Student: What is the starting design, and how does it sit on its target?

Tutor: It is a nanobody against a HicB-like antitoxin domain protein. Every structure and binding effect here comes from computation, not measurement.

Student: I have the sequences, numbered sequentially rather than by an antibody scheme.

Target: MRFSVVIEKDEDGYYVAYVPELPGCHTQAKTLDELLERVKEAIELYLEVEGSSVEMGRELVSIQFIEVGVSELKTRSSR

Starting nanobody: QVKLEESGGGLVQAGGSLRLSCAASGSTSGIEVMGWFRQAPGKEREFVADILIESGTTYYADSVKGRFTIYRDNYKNTVYLQMNSLKPEDTAVYYCNAQDTEARKLYWGQGTQVTVSS

Co-folded model of the target and the binder:
Amino acid sequence: MRFSVVIEKDEDGYYVAYVPELPGCHTQAKTLDELLERVKEAIELYLEVEGSSVEMGRELVSIQFIEVGVSELKTRSSR
Amino acid sequence: QVKLEESGGGLVQAGGSLRLSCAASGSTSGIEVMGWFRQAPGKEREFVADILIESGTTYYADSVKGRFTIYRDNYKNTVYLQMNSLKPEDTAVYYCNAQDTEARKLYWGQGTQVTVSS
């Protein structure tokens, strides 16, 4: 079974994670390697308690970073 | 072992406020997450809010964002849920929950009833 995990790093250097398919499945660690181990354990514990109520109606396909320009300097370019 | 003791539930009019407390006692050094789930009659238990103890990061269910605030007491192993702008659909038994990574355990309180009348 495969779950999406969203990982963020706060200003204090903690890695924090949530699992969009599993509301309330959260964890933290000081290193990314530890976080990945802890999030797996958090998912396993969540499924032990809430496994019959898990909704899997949507499949995560992609998370993309898209840059857009909000202001443009109008300049004439001669090449 | 960890014991969780909830308090602060009760009957309140719609639009009112309540503050729930959950005190953790025992071998609490491994607790990494504390928070709240709720269960209304005939419904499945649902996530409400939690706080990551070391980072202080908080998460909220969409249904309570902007109305509920979770925070912890720096001097005690206690978390609070401030519930404002209460609605009849917030009526449920609220359960405190703690995750202990070292023990690989989830701990649950006995629950406290919150009833919001219209």
């Amino acid at each position: 079974m495969r779950f999406s995990v969203v990982i963020e790093k706060d200003e204090d250097g903690y890695y924090v994670a949530y699992v969009p398919e599993l509301p309330g499945c959260h964890t933290q660690a000081k290193t990314l390697d530890e976080l990945l181990e802890r999030v797996k354990e958090a998912i396993e514990l969540y499924l032990e308690v809430e496994g019959s109520s898990v909704e899997m109606g949507r499949e995560l396909v992609s998370i993309q970073f898209i840059e857009v320009g909000v202001s443009e300097l109008k300049t004439r370019s001669s090449r | 072992q960890v014991k969780l003791e909830e308090s602060g539930g009760g009957l309140v009019q719609a639009g009112g406020s309540l503050r729930l407390s959950c005190a953790a006692s025992g071998s609490t050094s491994g607790i990494e997450v504390m928070g709240w789930f709720r269960q209304a009659p005939g419904k499945e238990r649902e996530f409400v809010a939690d706080i990551l103890i070391e980072s202080g990061t908080t998460y909220y269910a969409d249904s309570v964002k902007g109305r509920f605030t979770i925070y912890r007491d720096n001097y005690k192993n206690t978390v609070y849920l401030q519930m404002n702008s209460l609605k009849p659909e917030d009526t449920a038994v609220y359960y405190c929950n703690a995750q202990d990574t070292e023990a690989r355990k989830l701990y649950w309180g006995q629950g406290t009833q919150v009833t919001v009348s219209s």

Tutor: The binder's CDR2 lies across the target's strands, from Tyr14 to Gln28. CDR3 meets a target helix around Leu45, and CDR1 reaches target Thr27 and Arg38. Framework residues add packing and a salt bridge.

Student: What is your verdict on the binder substitutions glutamate 54 to phenylalanine and tyrosine 59 to aspartate?

Tutor: Unfavourable; predicted binding falls. Glu54 hydrogen-bonds to target Tyr14, and Tyr59 rests on target Tyr18 and His26. Phenylalanine cannot make that bond and aspartate lacks the ring, but with no reliable pose, either explanation is inference.

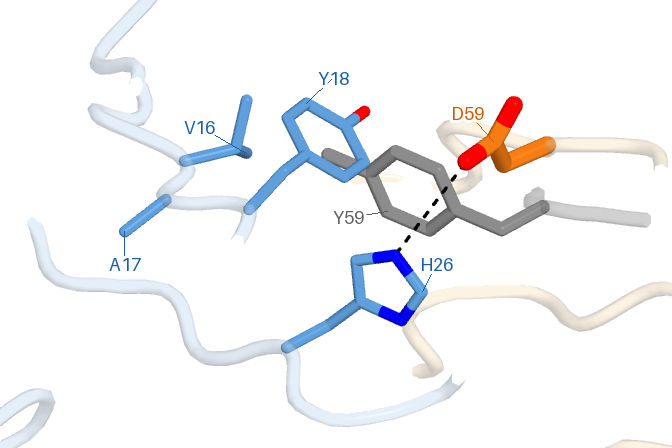
Tyrosine 59 to aspartate near target Tyr18 and His26, with the old side chain gray, the new orange and target residues blue. The close-ups each come from a single predicted structure, whose polar contacts are dashed; a bond that most other predictions lack is treated as absent in the text.

Student: Does binding drop with serine 55 to alanine and tyrosine 59 to leucine?

Tutor: No, it is predicted to stay about level. Ala55 loses serine's side-chain bond to target Gln28 but keeps the backbone bond and touches target Tyr14. Leu59 covers tyrosine's partners, though binder Phe47 loses target His26. Both seem tolerable, but neither is kept.

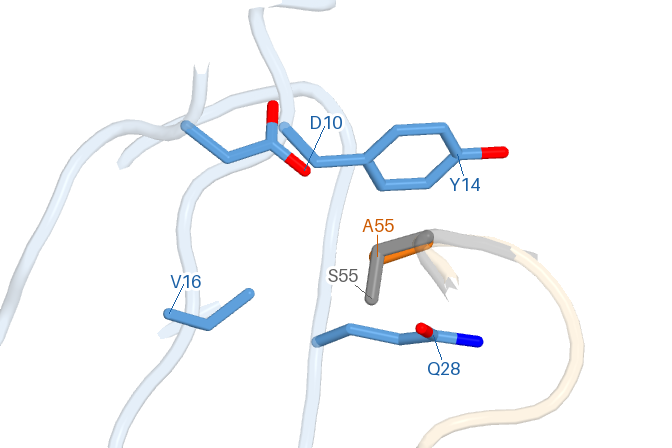
Serine 55 to alanine near target Tyr14 and Gln28.

Student: Would glutamate 54 to tyrosine with tyrosine 59 to valine bind differently from the working design?

Tutor: Yes, far more weakly in the prediction. The placement is uncertain, but valine may be too short to span target Tyr18 and His26, or tyrosine too bulky beside target Tyr14.

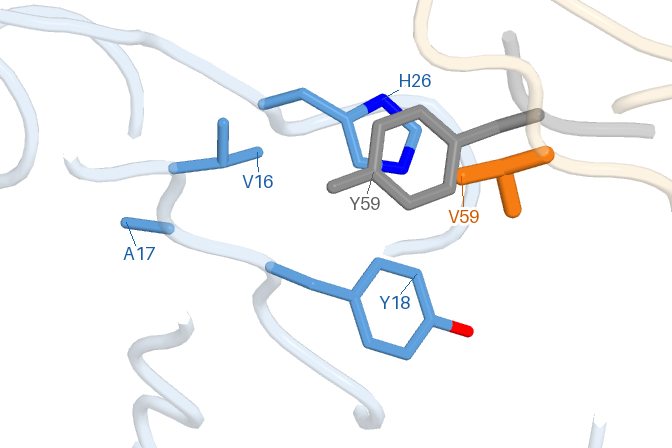
Tyrosine 59 to valine near target Tyr18 and His26.

Student: How do you judge isoleucine 53 to valine with serine 55 to tyrosine?

Tutor: Unfavourably; computed binding declines. Ile53 only grazes target Gln28, whereas Ser55 is hydrogen-bonded to it. A large ring at 55 might crowd that spot, though no dependable pose confirms this.

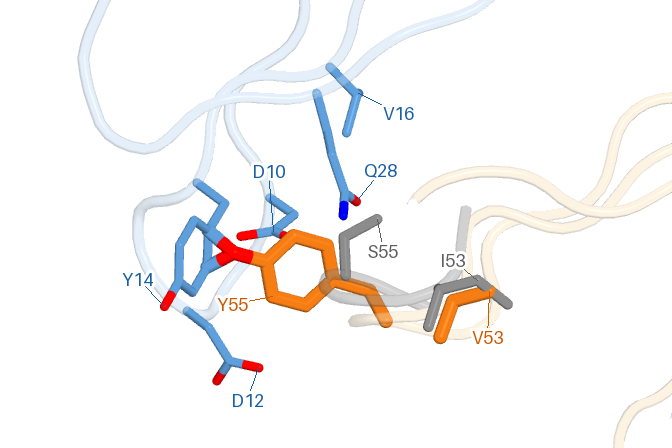
Serine 55 to tyrosine and isoleucine 53 to valine near target Tyr14 and Gln28.

Student: Is binding reduced by tyrosine 59 to lysine with arginine 104 to asparagine?

Tutor: Yes, predicted binding drops sharply. Asparagine cannot reproduce Arg104's salt bridge to target Glu44, and lysine brings charge to an aromatic patch. The pose is unresolved, and either could be responsible.

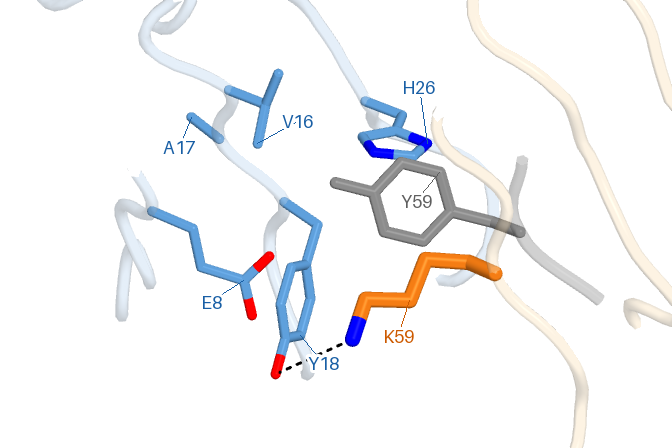
Tyrosine 59 to lysine near target Tyr18 and His26.

Student: Do glutamate 54 to asparagine and glutamine 99 to tyrosine change anything?

Tutor: Yes, modelled binding is much weaker. Position 54 loses its charge, and CDR3's Gln99, which leans on target Leu45, becomes bulkier. Without a trustworthy structure, the cause stays open.

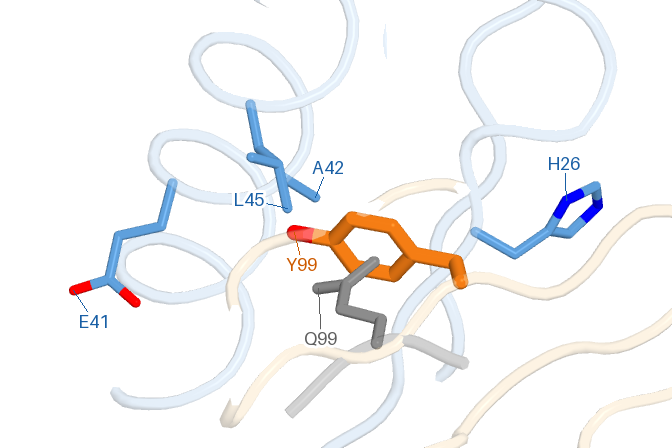
Glutamine 99 to tyrosine near target Glu41, Ala42 and Leu45.

Student: Your verdict on glutamate 54 to aspartate with serine 55 to alanine?

Tutor: Favourable; predicted binding rises. Asp54 gives up the hydrogen bond to target Tyr14 but still packs there, and gains backbone and side-chain bonds to target Gln28. The shorter acid plausibly takes over the bond that Ala55 cannot make. Both enter the working design.

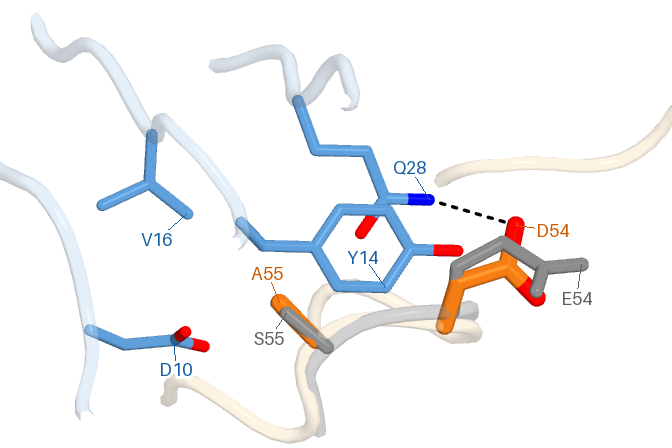
Serine 55 to alanine and glutamate 54 to aspartate near target Tyr14 and Gln28.

Student: Does binding fall with aspartate 50 to threonine, alanine 55 to lysine and tyrosine 59 to leucine?

Tutor: Yes, it is predicted to fall, and no clear pose emerges. Asp50 hydrogen-bonds to target His26, which threonine might also manage. Leu59 appeared tolerable earlier, so I suspect the long lysine replacing Ala55 against target Tyr14.

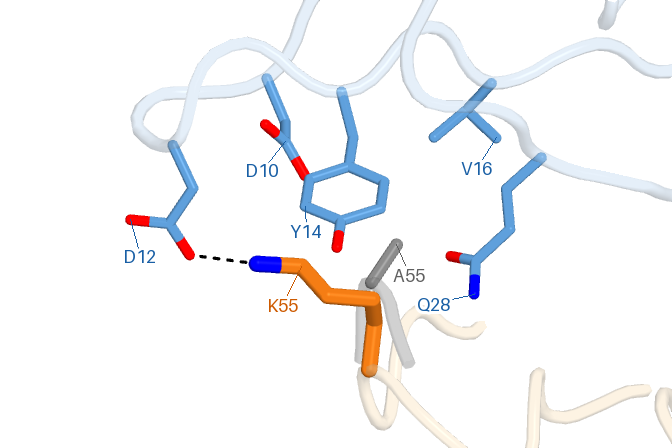
Alanine 55 to lysine near target Tyr14 and Gln28.

Student: Would glutamate 32 to glutamine, aspartate 54 to arginine and arginine 104 to lysine make a difference?

Tutor: Yes, weaker binding is expected. Gln32 cannot keep the salt bridge to target Arg38, Arg54 replaces a short acid bonded to target Gln28, and Lys104 keeps only its charge and rough length. The new contacts are too uncertain to assign blame.

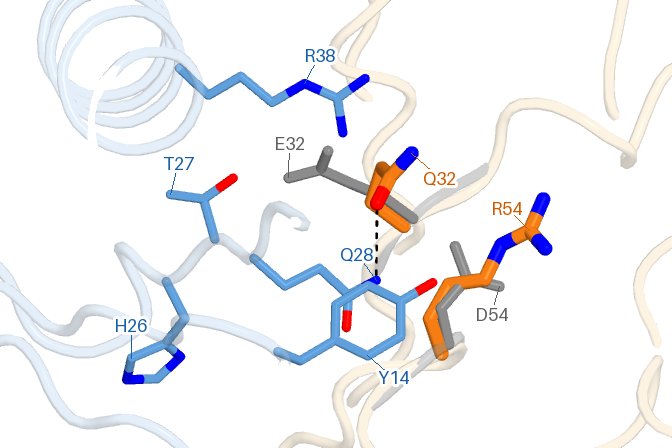
Glutamate 32 to glutamine and aspartate 54 to arginine near target Tyr14, Gln28 and Arg38.

Student: How would you rate glutamate 32 to serine with leucine 52 to aspartate?

Tutor: Very unfavourable; computed binding falls steeply. Leu52 nestles among target Val16, His26, Thr27 and Gln28. Burying a charge there is probably costly, although the pose is unreliable and Ser32 also forfeits the salt bridge.

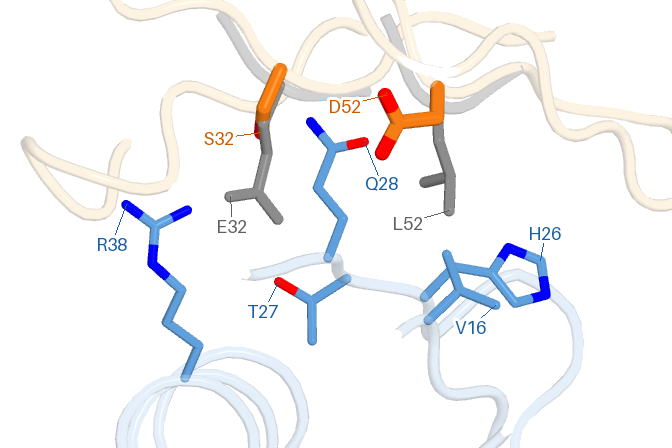
Leucine 52 to aspartate and glutamate 32 to serine, overlaid on the earlier pose, near target Val16, His26 and Arg38.

Student: Does binding go down with glutamate 32 to arginine and aspartate 50 to threonine?

Tutor: No, the prediction is roughly level. Thr50 preserves the contacts with target His26. Arg32 loses target Thr27 and Arg38, retaining only a backbone bond to target Gln28, and binder Leu106 slips off target Val49. That salt bridge therefore looks dispensable. The working design stays unchanged.

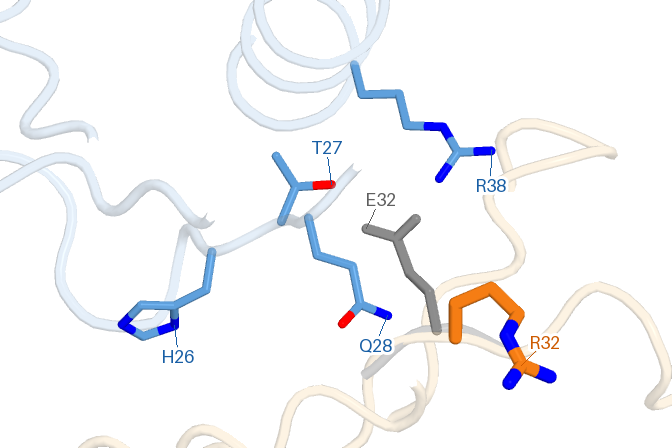
Glutamate 32 to arginine near target Thr27, Gln28 and Arg38.

Student: Would leucine 52 to serine with arginine 104 to histidine alter binding?

Tutor: Yes, it is predicted to be far weaker. Serine could leave a gap beside target Val16, and histidine is unlikely to sustain the salt bridge to target Glu44. No firm pose distinguishes these possibilities.

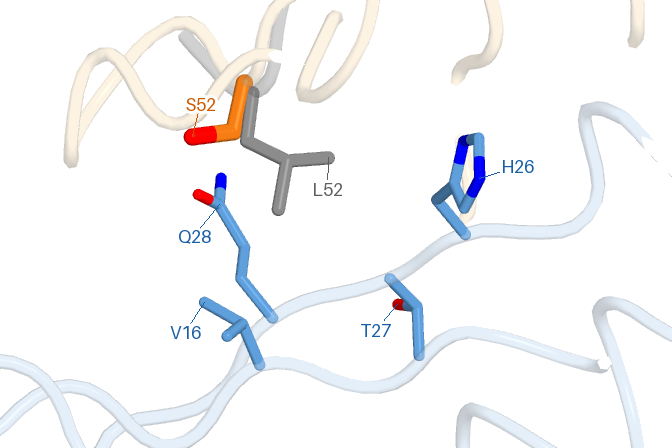
Leucine 52 to serine, overlaid on the earlier pose, near target Val16 and His26.

Student: What verdict do glutamate 32 to asparagine, glutamine 99 to histidine and threonine 101 to glutamine get?

Tutor: Favourable; modelled binding improves. His99 keeps target Leu45, adds Ala42 and hydrogen-bonds to Glu41. Thr101 merely touched target Glu41, whereas Gln101 bonds to it, to Thr27 and to Arg38's backbone. Asn32 retains only its backbone bond to target Gln28, and Asp54 loses its side-chain bond there. The firmer hold on the helix may outweigh those losses. All three are carried forward.

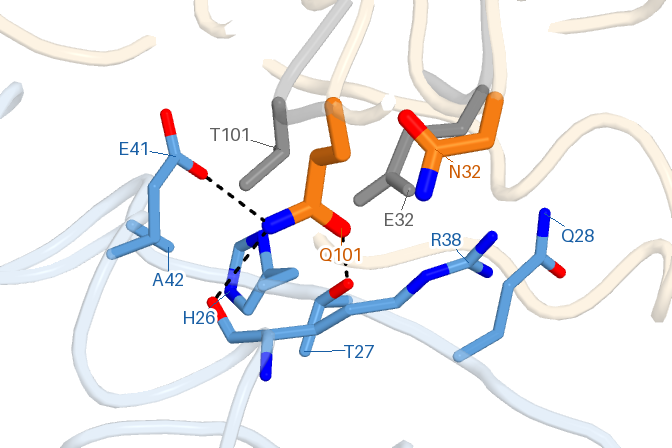
Glutamate 32 to asparagine and threonine 101 to glutamine near target Thr27, Arg38 and Glu41.

Student: Is binding lowered by leucine 52 to glutamine with arginine 104 to methionine?

Tutor: Yes, greatly, according to the prediction. Arg104 now rests on target Glu41, and methionine removes its charge. Glutamine puts a polar amide into leucine's packed site, a plausible culprit, though the placement is doubtful.

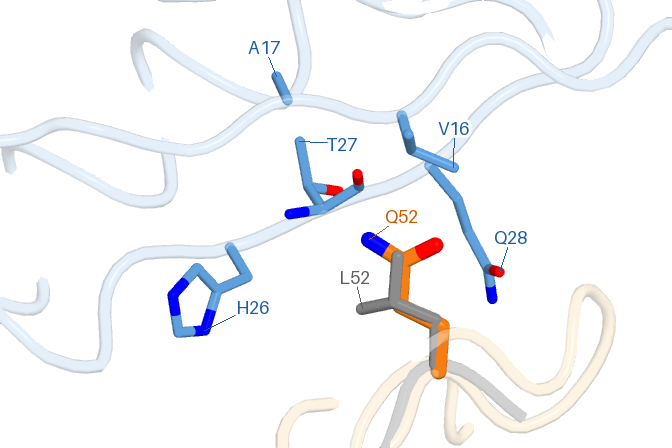
Leucine 52 to glutamine, overlaid on the earlier pose, near target Val16 and His26.

Student: Would aspartate 54 to serine with tyrosine 59 to tryptophan bind any differently?

Tutor: Yes, more weakly in the model. Trp59 keeps target Tyr18 and His26 without gaining partners. Ser54 still touches target Tyr14 but loses both packing and the backbone bond with target Gln28, which may explain the decline.

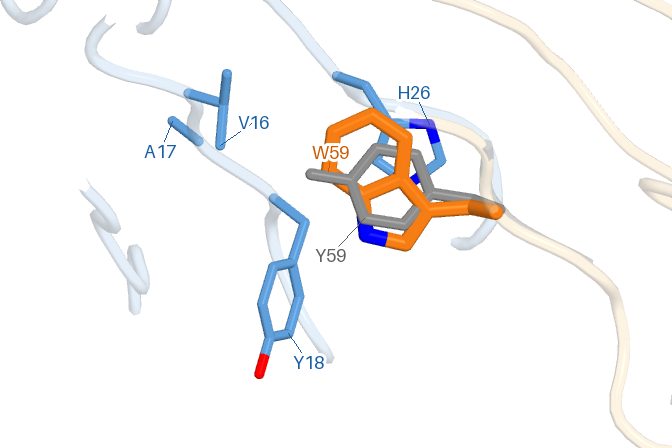
Tyrosine 59 to tryptophan near target Tyr18 and His26.

Student: And the verdict on aspartate 50 to asparagine with glutamine 101 to serine?

Tutor: Favourable; predicted binding increases. Asn50 holds target His26 and adds a bond to target Gly24's backbone, plausibly because an amide can donate hydrogen bonds. Ser101 drops glutamine's bonds and simply packs on target Arg38, so those bonds seem inessential. Meanwhile, Asn32 packs on target Gln28 and Asp54 regains its bond there. Both substitutions are kept.

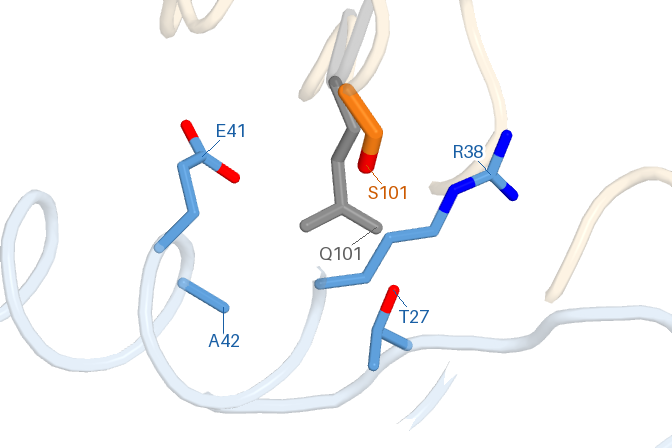
Glutamine 101 to serine near target Thr27, Arg38 and Glu41.

Student: Does binding decrease with leucine 52 to tyrosine and serine 101 to arginine?

Tutor: Yes, a large loss is predicted. Tyrosine may overfill leucine's site, and Arg101 could repel target Arg38, but there is no credible pose to check.

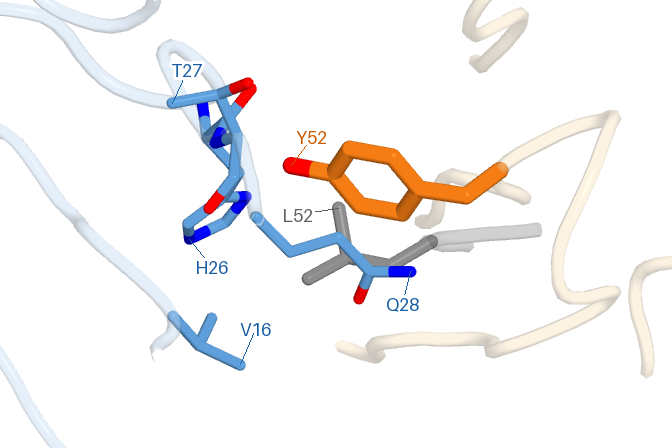
Leucine 52 to tyrosine near target Val16, His26, Thr27 and Gln28.

Student: Which design comes out best overall?

Tutor: The one with Asn32, Asn50, Asp54, Ala55, His99 and Ser101. Its predicted binding is far better than the start's, with moderate confidence in the interface.

Its sequence is: QVKLEESGGGLVQAGGSLRLSCAASGSTSGINVMGWFRQAPGKEREFVANILIDAGTTYYADSVKGRFTIYRDNYKNTVYLQMNSLKPEDTAVYYCNAHDSEARKLYWGQGTQVTVSS

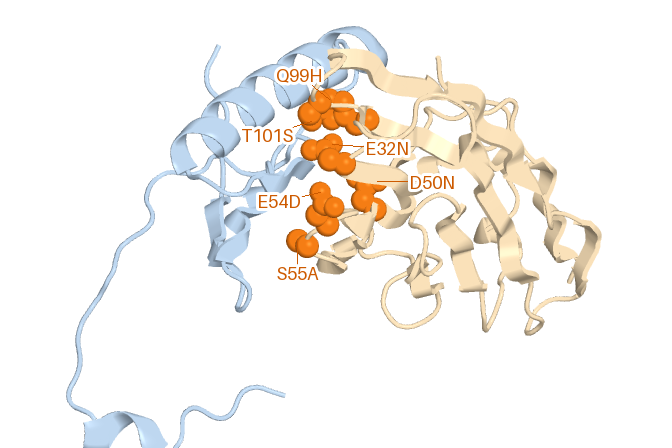
The final complex, with the target pale blue, the binder pale orange and side chains differing from the start as orange spheres.

Student: So what does this target want from a binder?

Tutor: On the target's strands, the predictions favour leucine at binder position 52, a short acid at 54, a small residue at 55 and tyrosine or perhaps leucine at 59. They favour neutral amides at 32 and 50, bonding to target Gln28 and His26 respectively. Against the helix, they favour His99, Ser101 and Arg104, while binder Leu106 and Trp108 cover target Val49. Framework Phe47 packs on the target's Pro23 loop, and Arg45 pairs with target Glu50.

They disfavour polar or oversized replacements at 52, bulk at 54 or 55, and charge at 59. Since the substitutions came in groups, each single-position preference remains an inference.